Student: The target is the phosphocarrier protein HPr from Bacteroidota: MISKDYVIYSAAGIHARPATALIKLAKTYQSVISLKKGDKTVRLNSMLNILAMATQAGDTLTVLVEGPDETEAAAAIDTFFTEQLKNL

The starting minibinder is: SRERVRAILDRLYDVYDLAAALRRRVRGDPEASRELRRIMLRAISIFDRTFAIEDSPGGVDAAAARRELRRLERELSRADRRLQRVIREDRARQ

This is the structural model for those sequences.
């Protein structure tokens, strides 16, 4: 299992467009990908799960990746949060 | 059918994001806030159901998929009309 924290810088947090991109990215991997904020952990597999977290700028979000391709999946998620989210 | 899915998703982004933005602005109007929350929840449901169709590999499913997409388009149109009504009512108070 791979775990990494990301600070959300986007003023809108994770809104509908980045949430869709993240779900589509996660679906290309066999690993189970989950998001954690505080005590809540949800699977990264539905818009309800992501948008119900109500992320805002300044929040720290933990991504958990576990599965046969977890190294590749975690690298792709890292790119999303560190490079692509700012442009969405 | 892929093009229809994209059209639904593109419109959904607009409906959800506008509803969310307006809801932050109308915090002093509980009826408008509740209606906007309903619109947002409906959009989320349409998102996930559209993704489920996109992920289906086929089968008997071409006709069933077309029927469900038409249903989702109708639900989206209803949500959009509710959003436009809230926008008009908010402008009337400005």
């Amino acid at each position: 299992m791979i775990s990494k924290d990301y600070v959300i810088y986007s003023a809108a947090g994770i809104h509908a467009r980045p949430a869709t991109a993240l779900i589509k990215l996660a679906k290309t991997y066999q690993s189970v990908i989950s998001l954690k904020k505080g005590d809540k952990t949800v699977r990264l597999n539905s818009m309800l799960n992501i948008l119900a977290m109500a992320t805002q700028a300044g929040d720290t979000l933990t991504v958990l990746v576990e599965g046969p391709d977890e190294t590749e999946a975690a690298a792709a998620i890292d790119t999303f949060f560190t490079e692509q989210l700012k442009n969405l | 059918s892929r093009e229809r899915v994209r059209a639904i998703l593109d419109r959904l982004y607009d409906v959800y994001d506008l509803a969310a933005a307006l809801r932050r602005r109308v915090r002093g109007d509980p009826e408008a806030s509740r209606e906007l929350r309903r619109i947002m929840l409906r959009a989320i449901s349409i998102f996930d159901r559209t993704f489920a169709i996109e992920d289906s590999p086929g089968g008997v499913d071409a006709a069933a998929a077309r029927r469900e997409l038409r249903r989702l388009e109708r639900e989206l149109s209803r949500a959009d009309r509710r959003l436009q009504r809230v926008i008009r009512e908010d402008r009337a108070r400005q």

All structures and effects on binding here are computed predictions, not measurements.

Do Phe51His and Asp55Ser together compromise recognition of the target?

Tutor: Yes, predicted recognition is severely compromised. In the starting design, our reference, the binder's Phe51 rests against the target's Thr20 and Met47, and Asp55 forms a salt bridge with the target's Lys27. Histidine is more polar than phenylalanine, and serine has no charge. Either could matter, but the variant has no reliable placement to inspect.

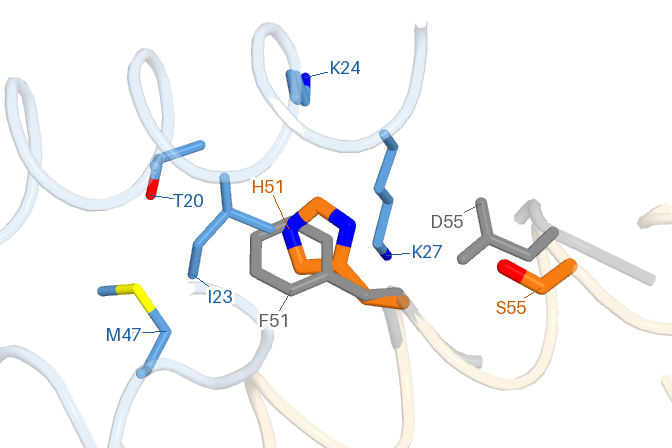
Phe51His and Asp55Ser overlaid on the earlier pose near target Thr20, Lys27 and Met47, with old side chains gray, new ones orange and target residues blue. Throughout, dashed lines are the polar contacts of just the one model drawn; a bond that most other predictions lack is treated as absent in the text.

Student: Is a variant with Tyr13Arg, Ile44Pro and Phe47Leu a stronger binder than the reference, or a weaker one?

Tutor: A much weaker one, by prediction, with no dependable pose. In the reference, Tyr13 covers the target's Ala16, Arg17 and Thr20, hydrogen bonding to the last. Ile44 meets the target's Met47, Leu48 and Leu51, and Phe47 meets its Ala16 and Met47. Arginine may repel Arg17, proline may disrupt the second helix, and leucine may leave a gap; their effects can't be separated.

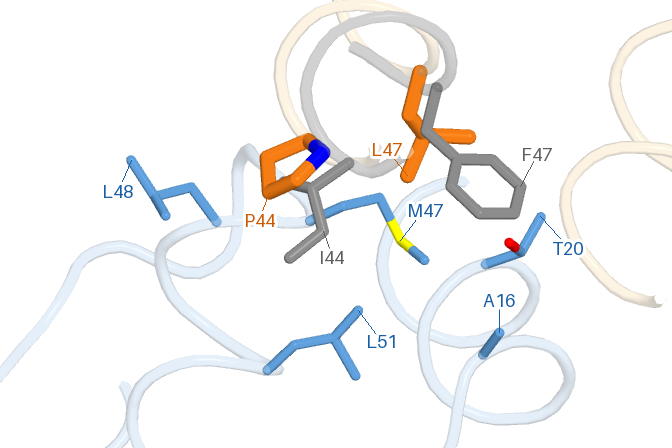
Phe47Leu and Ile44Pro overlaid on the earlier pose near target Ala16, Met47, Leu48 and Leu51.

Student: I'm planning to introduce Asp48Glu. What happens to binding?

Tutor: Predicted binding decreases, and the pose becomes uncertain. The binder's Asp48 sits against the target's Ser46 and Met47 and hydrogen bonds to the backbone of Met47 and Leu48, where a target helix begins. Glutamate keeps the charge but is one carbon longer, so these bonds probably demand a precise reach.

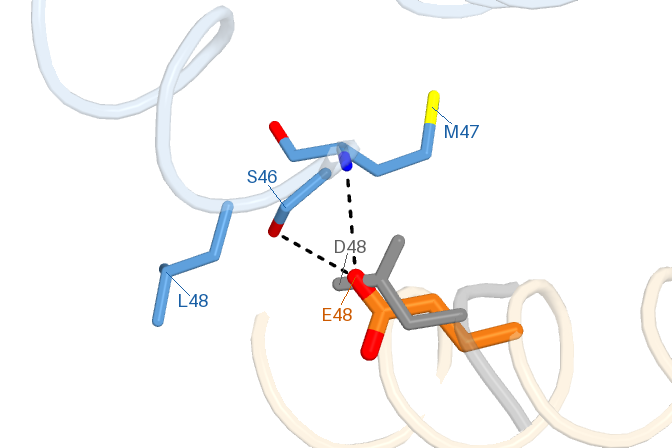
Asp48Glu beside target Ser46, Met47 and Leu48.

Student: Does Arg2Gln compromise recognition?

Tutor: No, predicted recognition improves, and this variant becomes the reference. Neither side chain, at the start of the first helix, has a lasting contact with the target. Elsewhere, Asp55 stops pressing against the target's Lys27 but keeps the salt bridge. The contacts don't explain the gain.

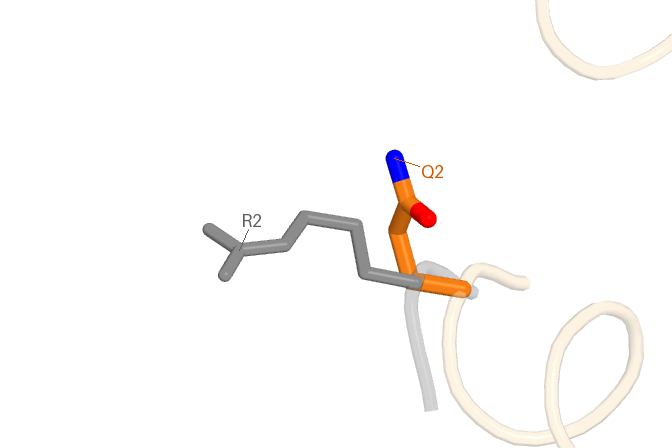
Arg2Gln, with no target residue close enough to draw.

Student: Does Val86Gln give a stronger binder or a weaker one?

Tutor: A far weaker one is predicted, with no trustworthy pose. Val86, in the third helix, has no steady hold on the target. A polar replacement might disturb the packing of the binder's own helices, though that is an inference.

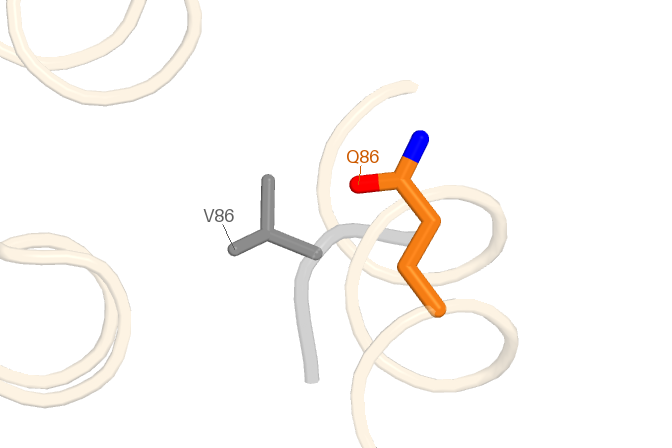
Val86Gln overlaid on the earlier pose, with no target residue in range.

Student: What happens if I introduce Arg24Asn and Glu54Gln?

Tutor: Predicted binding drops sharply, and the binder can't be placed with confidence. In the reference, Arg24 on the first helix leans on the target's Ala12, while Glu54 on the second grazes its Lys24. Shortening the arginine or removing the acid beside that lysine could each contribute.

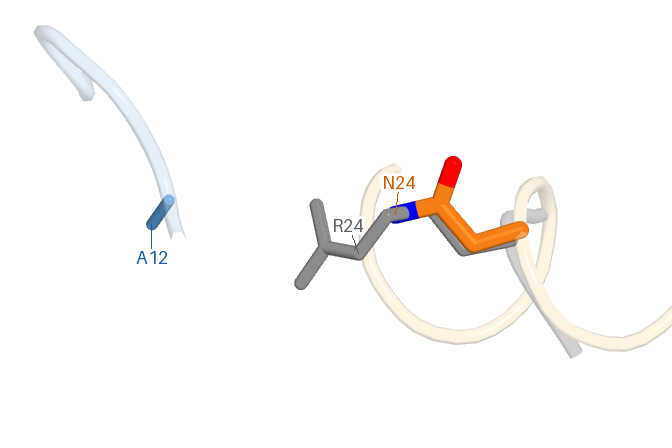
Arg24Asn beside target Ala12.

Student: Do Tyr13Leu and Ser77Asp compromise recognition?

Tutor: No, predicted recognition is essentially unaffected, and the reference stays. Leu13 keeps only the target's Thr20 among tyrosine's partners, and position 77 stays off the interface. The binder's Asp17 trades contacts with the target's His15 and Ala16 for a salt bridge to Arg17. Phe47 shifts from the target's Ala16 to Thr20, and Phe51 gains its Ile23. The aromatic ring at 13 seems dispensable, perhaps because neighbors adjust.

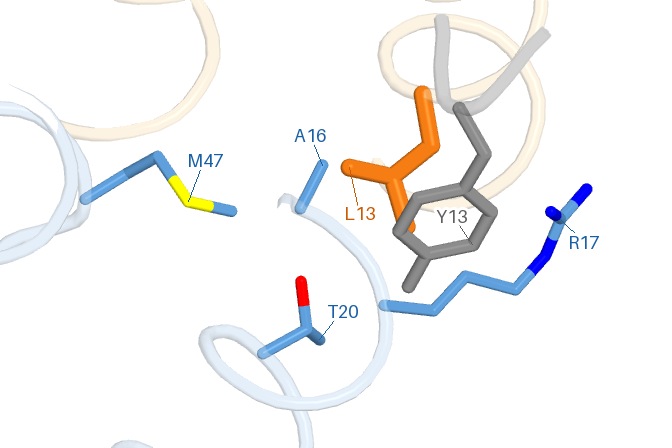
Tyr13Leu beside target Ala16, Arg17, Thr20 and Met47.

Student: Which better describes Glu3Ala, stronger or weaker?

Tutor: Neither; it is predicted to bind equivalently and isn't carried forward. Position 3 has no persistent target contact with either side chain, and alanine generally suits a helix.

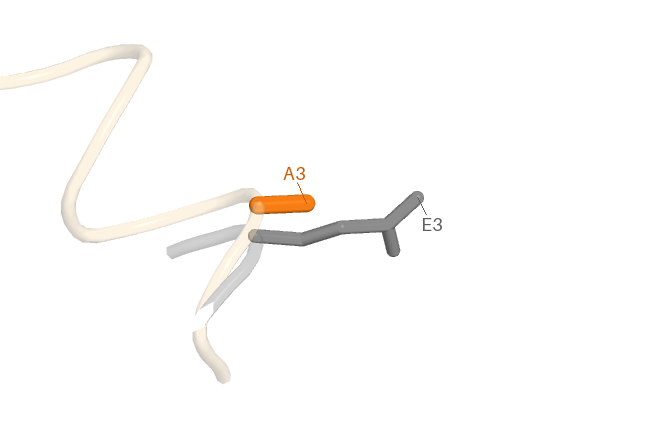
Glu3Ala, with no target residue nearby.

Student: Suppose I introduce Phe51Glu, Glu54Leu and Asp55Met. What happens to binding?

Tutor: It is expected to fall steeply, and no convincing pose emerges. These swaps reverse the chemistry along the second helix. A charge replaces the ring lying on the target's Thr20 and Met47, while nonpolar side chains replace the acids by its Lys24 and Lys27. That mismatch is a plausible cause, though no single swap can be blamed.

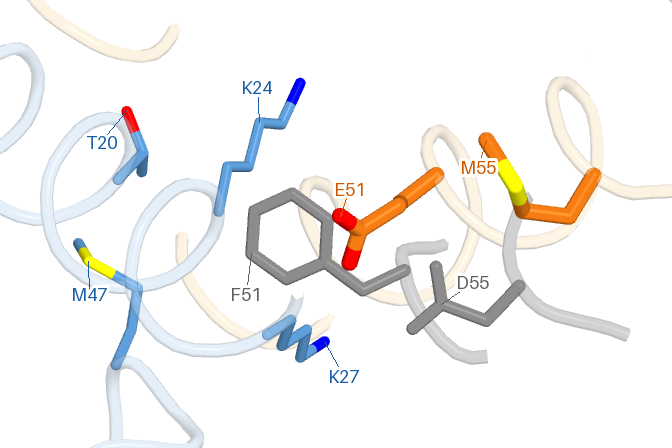
Phe51Glu and Asp55Met beside target Thr20, Lys24, Lys27 and Met47.

Student: Do Tyr13Ile and Leu83Phe compromise recognition?

Tutor: No, modelled recognition improves, and both join the reference. Ile13 touches the target's Arg17 and Thr20 but not Ala16, and position 83, in the third helix, stays off the interface. The binder's Asp10 and Asp14 gain salt bridges to Arg17, and Asp10 adds a backbone hydrogen bond to it. Meanwhile, the binder's Asp17 releases the target's His15 and Ala16, and Phe47 also leaves Ala16. A compact residue at 13 may let the acids approach, but leucine brought no net gain, and Phe83 could contribute.

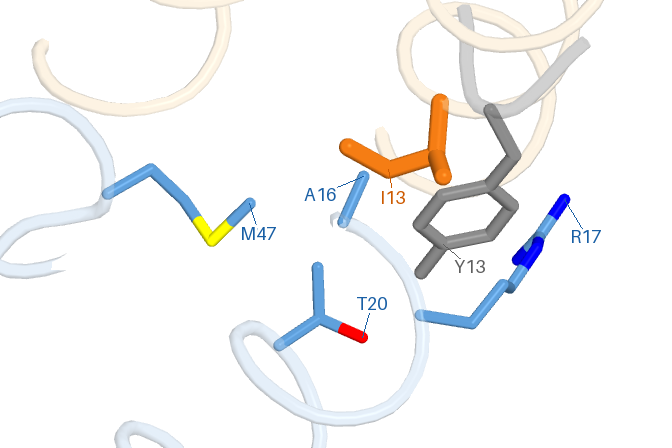
Tyr13Ile beside target Ala16, Arg17, Thr20 and Met47.

Student: Is the variant with Phe47Leu and Asp55Ala stronger or weaker?

Tutor: Much weaker, according to the prediction. The binder's Phe47 spans the target's Thr20, Ile23 and Met47, whereas leucine reaches only Met47. Ala55 gives up the salt bridge to the target's Lys27, and the binder's Asp10, Asp17 and Asp48 each lose a polar interaction. New contacts from Phe51 to Thr20 and Met47, and a bridge from Glu54 to Lys24, apparently can't compensate.

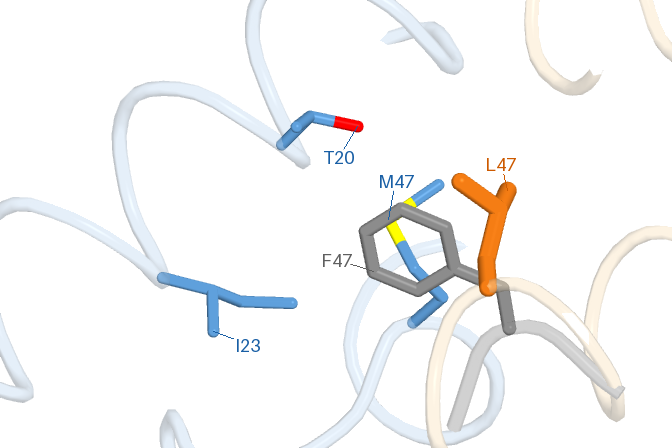
Phe47Leu beside target Thr20, Ile23 and Met47.

Student: I'm planning Asp10Gln. What happens to binding?

Tutor: Predicted binding decreases greatly. Asp10 holds the target's Arg17 through a salt bridge and a backbone hydrogen bond, and neutral glutamine keeps neither. Asp14 also loses its bridge to Arg17, and Ile13 comes away from Arg17 and Thr20. In this reference, Asp10 seems to steady that stretch of the first helix against the target.

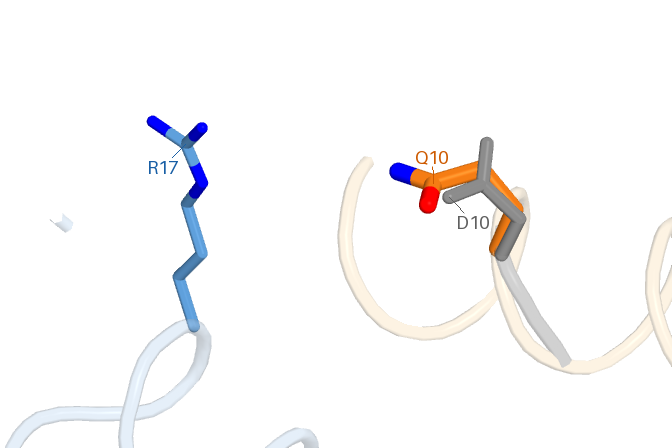
Asp10Gln beside target Arg17.

Student: Do Asp10Glu and Ile13Thr compromise recognition?

Tutor: Yes, predicted recognition is compromised. Glu10 keeps the salt bridge to the target's Arg17 but not the backbone hydrogen bond. Thr13 touches the target's Ala16 and Arg17 but leaves Thr20. The binder's Asp17 loses its bridge, and Phe47 slips off Thr20 and Ile23, while Phe51 gains Thr20 and Met47. The longer acid or the more polar residue at 13 could be responsible.

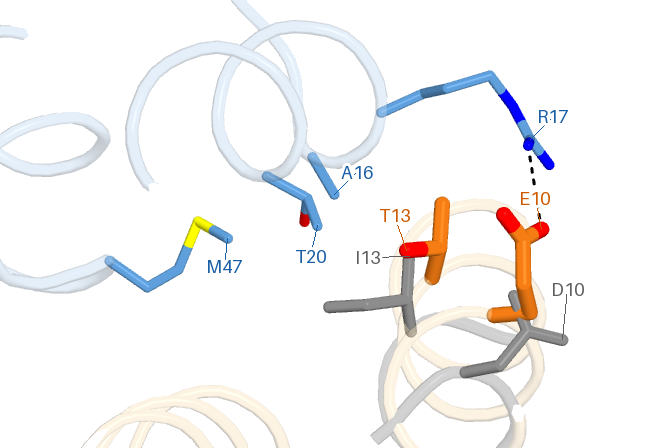
Ile13Thr and Asp10Glu beside target Ala16, Arg17, Thr20 and Met47.

Student: Would Asp17Trp be stronger than the reference, or weaker?

Tutor: Far weaker in the prediction, without a credible pose. The binder's Asp17 forms a salt bridge with the target's Arg17. Tryptophan removes that charge and puts a bulky ring near the target's His15 and Ala16, where it may not fit.

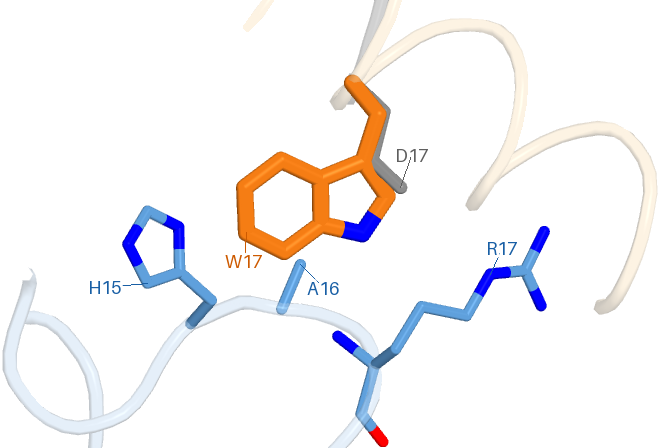
Asp17Trp overlaid on the earlier pose near target His15, Ala16 and Arg17.

Student: What happens to binding with Ile53Val?

Tutor: Predicted binding stays put, and so does the reference. Although position 53 is on the second helix, neither residue engages the target steadily, and the swap removes just one carbon.

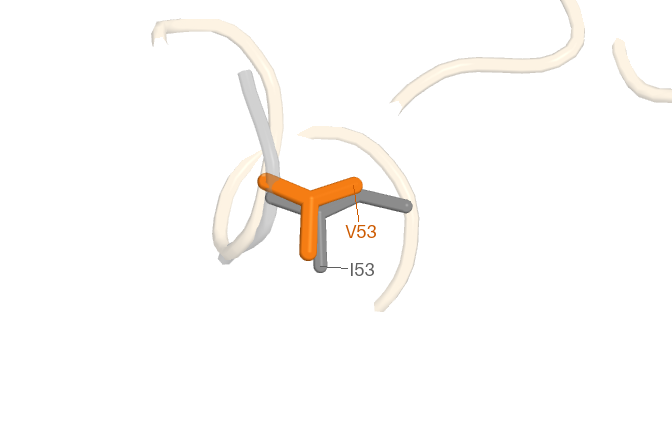
Ile53Val, with no target residue close enough to show.

Student: Do Asp10Gln, Ala65Gly and Leu76Ala together compromise recognition?

Tutor: No, predicted recognition improves, and all three enter the reference. Gln10 only brushes the target's Arg17, and positions 65 and 76, in the third helix, stay clear of the target. The binder's Asp17 exchanges its Arg17 salt bridge for close contact with His15 and hydrogen bonds to His15 and the Ala16 backbone. Phe47 leaves the target's Thr20 and Ile23. Since Asp10Gln alone is strongly unfavorable, one or both of the other swaps apparently change its effect, perhaps by letting the helices settle differently.

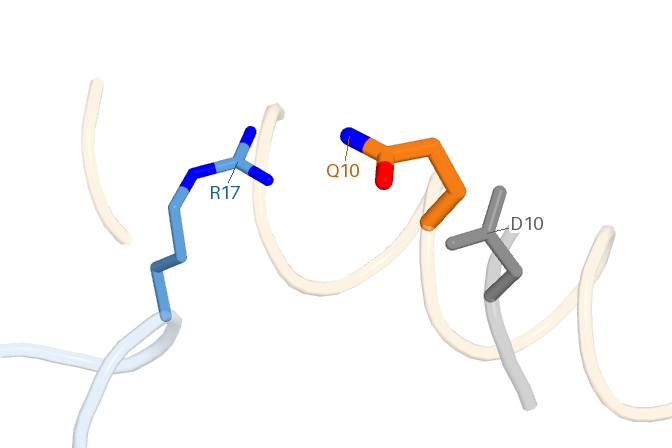
Asp10Gln beside target Arg17.

Student: Is a variant with Glu3Ala and Arg37Leu stronger or weaker?

Tutor: Neither; its computed binding is about the same, so the reference stands. Positions 3 and 37 make no regular target contact before or after, which may be why both charges can go.

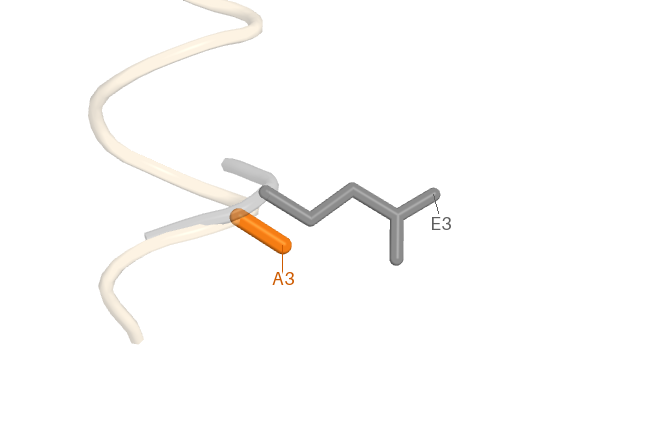
Glu3Ala, with no target residue within drawing range.

Student: What happens if I introduce Val86Gln into this reference?

Tutor: Predicted binding falls heavily again. Position 86 still doesn't engage the target, yet the binder's Asp17 loses its hydrogen bond to His15, Glu54 loses its salt bridge to Lys24, and Phe47 moves from the target's Ala16 to Thr20. This fits the idea that valine supports the binding face indirectly.

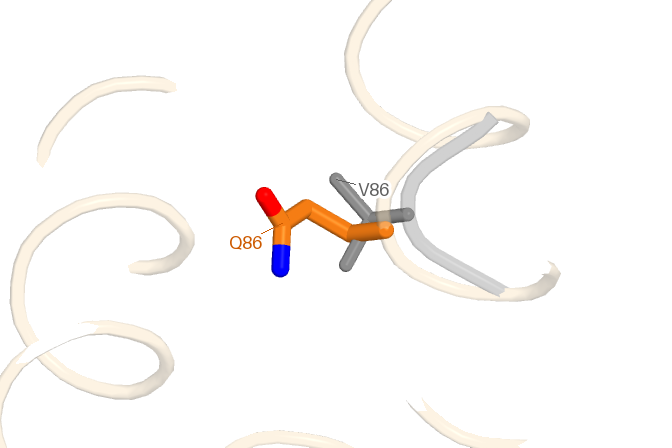
Val86Gln, with no target residue near enough to appear.

Student: Which design is best overall?

Tutor: The one carrying Arg2Gln, Asp10Gln, Tyr13Ile, Ala65Gly, Leu76Ala and Leu83Phe. It has a confidently modelled interface and is predicted to bind far better than the start.

Its sequence is: SQERVRAILQRLIDVYDLAAALRRRVRGDPEASRELRRIMLRAISIFDRTFAIEDSPGGVDAAAGRRELRRLEREASRADRRFQRVIREDRARQ

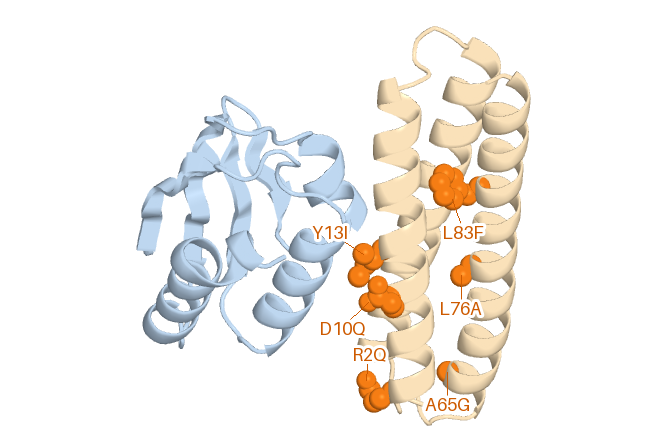
The final complex, with the target pale blue, the binder pale orange and side chains that differ from the start as orange spheres.

Student: So what does this target want from a binder?

Tutor: The predictions favor a nonpolar center bordered by acids. The binder's Ile44, Phe47, Phe51 and Tyr16 together cover the target's Ala16, Ile23, Met47, Leu48 and Leu51. Compact, nonpolar Ile13 lies against the target's Ala16, Arg17 and Thr20.

Around these, the binder's Asp48 bonds to the backbone of the target's Met47 and Leu48, and Asp17 bonds to its His15 and the backbone of Ala16 and Arg17. Asp14, Glu54 and Asp55 pair with the target's Arg17, Lys24 and Lys27, respectively.

The predictions argue against lengthening Asp48, putting a bulky ring at 17 or placing glutamine at 86. They also disfavor replacing the two interface phenylalanines or the acids facing the lysines, although that evidence comes from combined swaps. At position 10, they favor glutamine only alongside the swaps at 65 and 76, so it is best not introduced alone.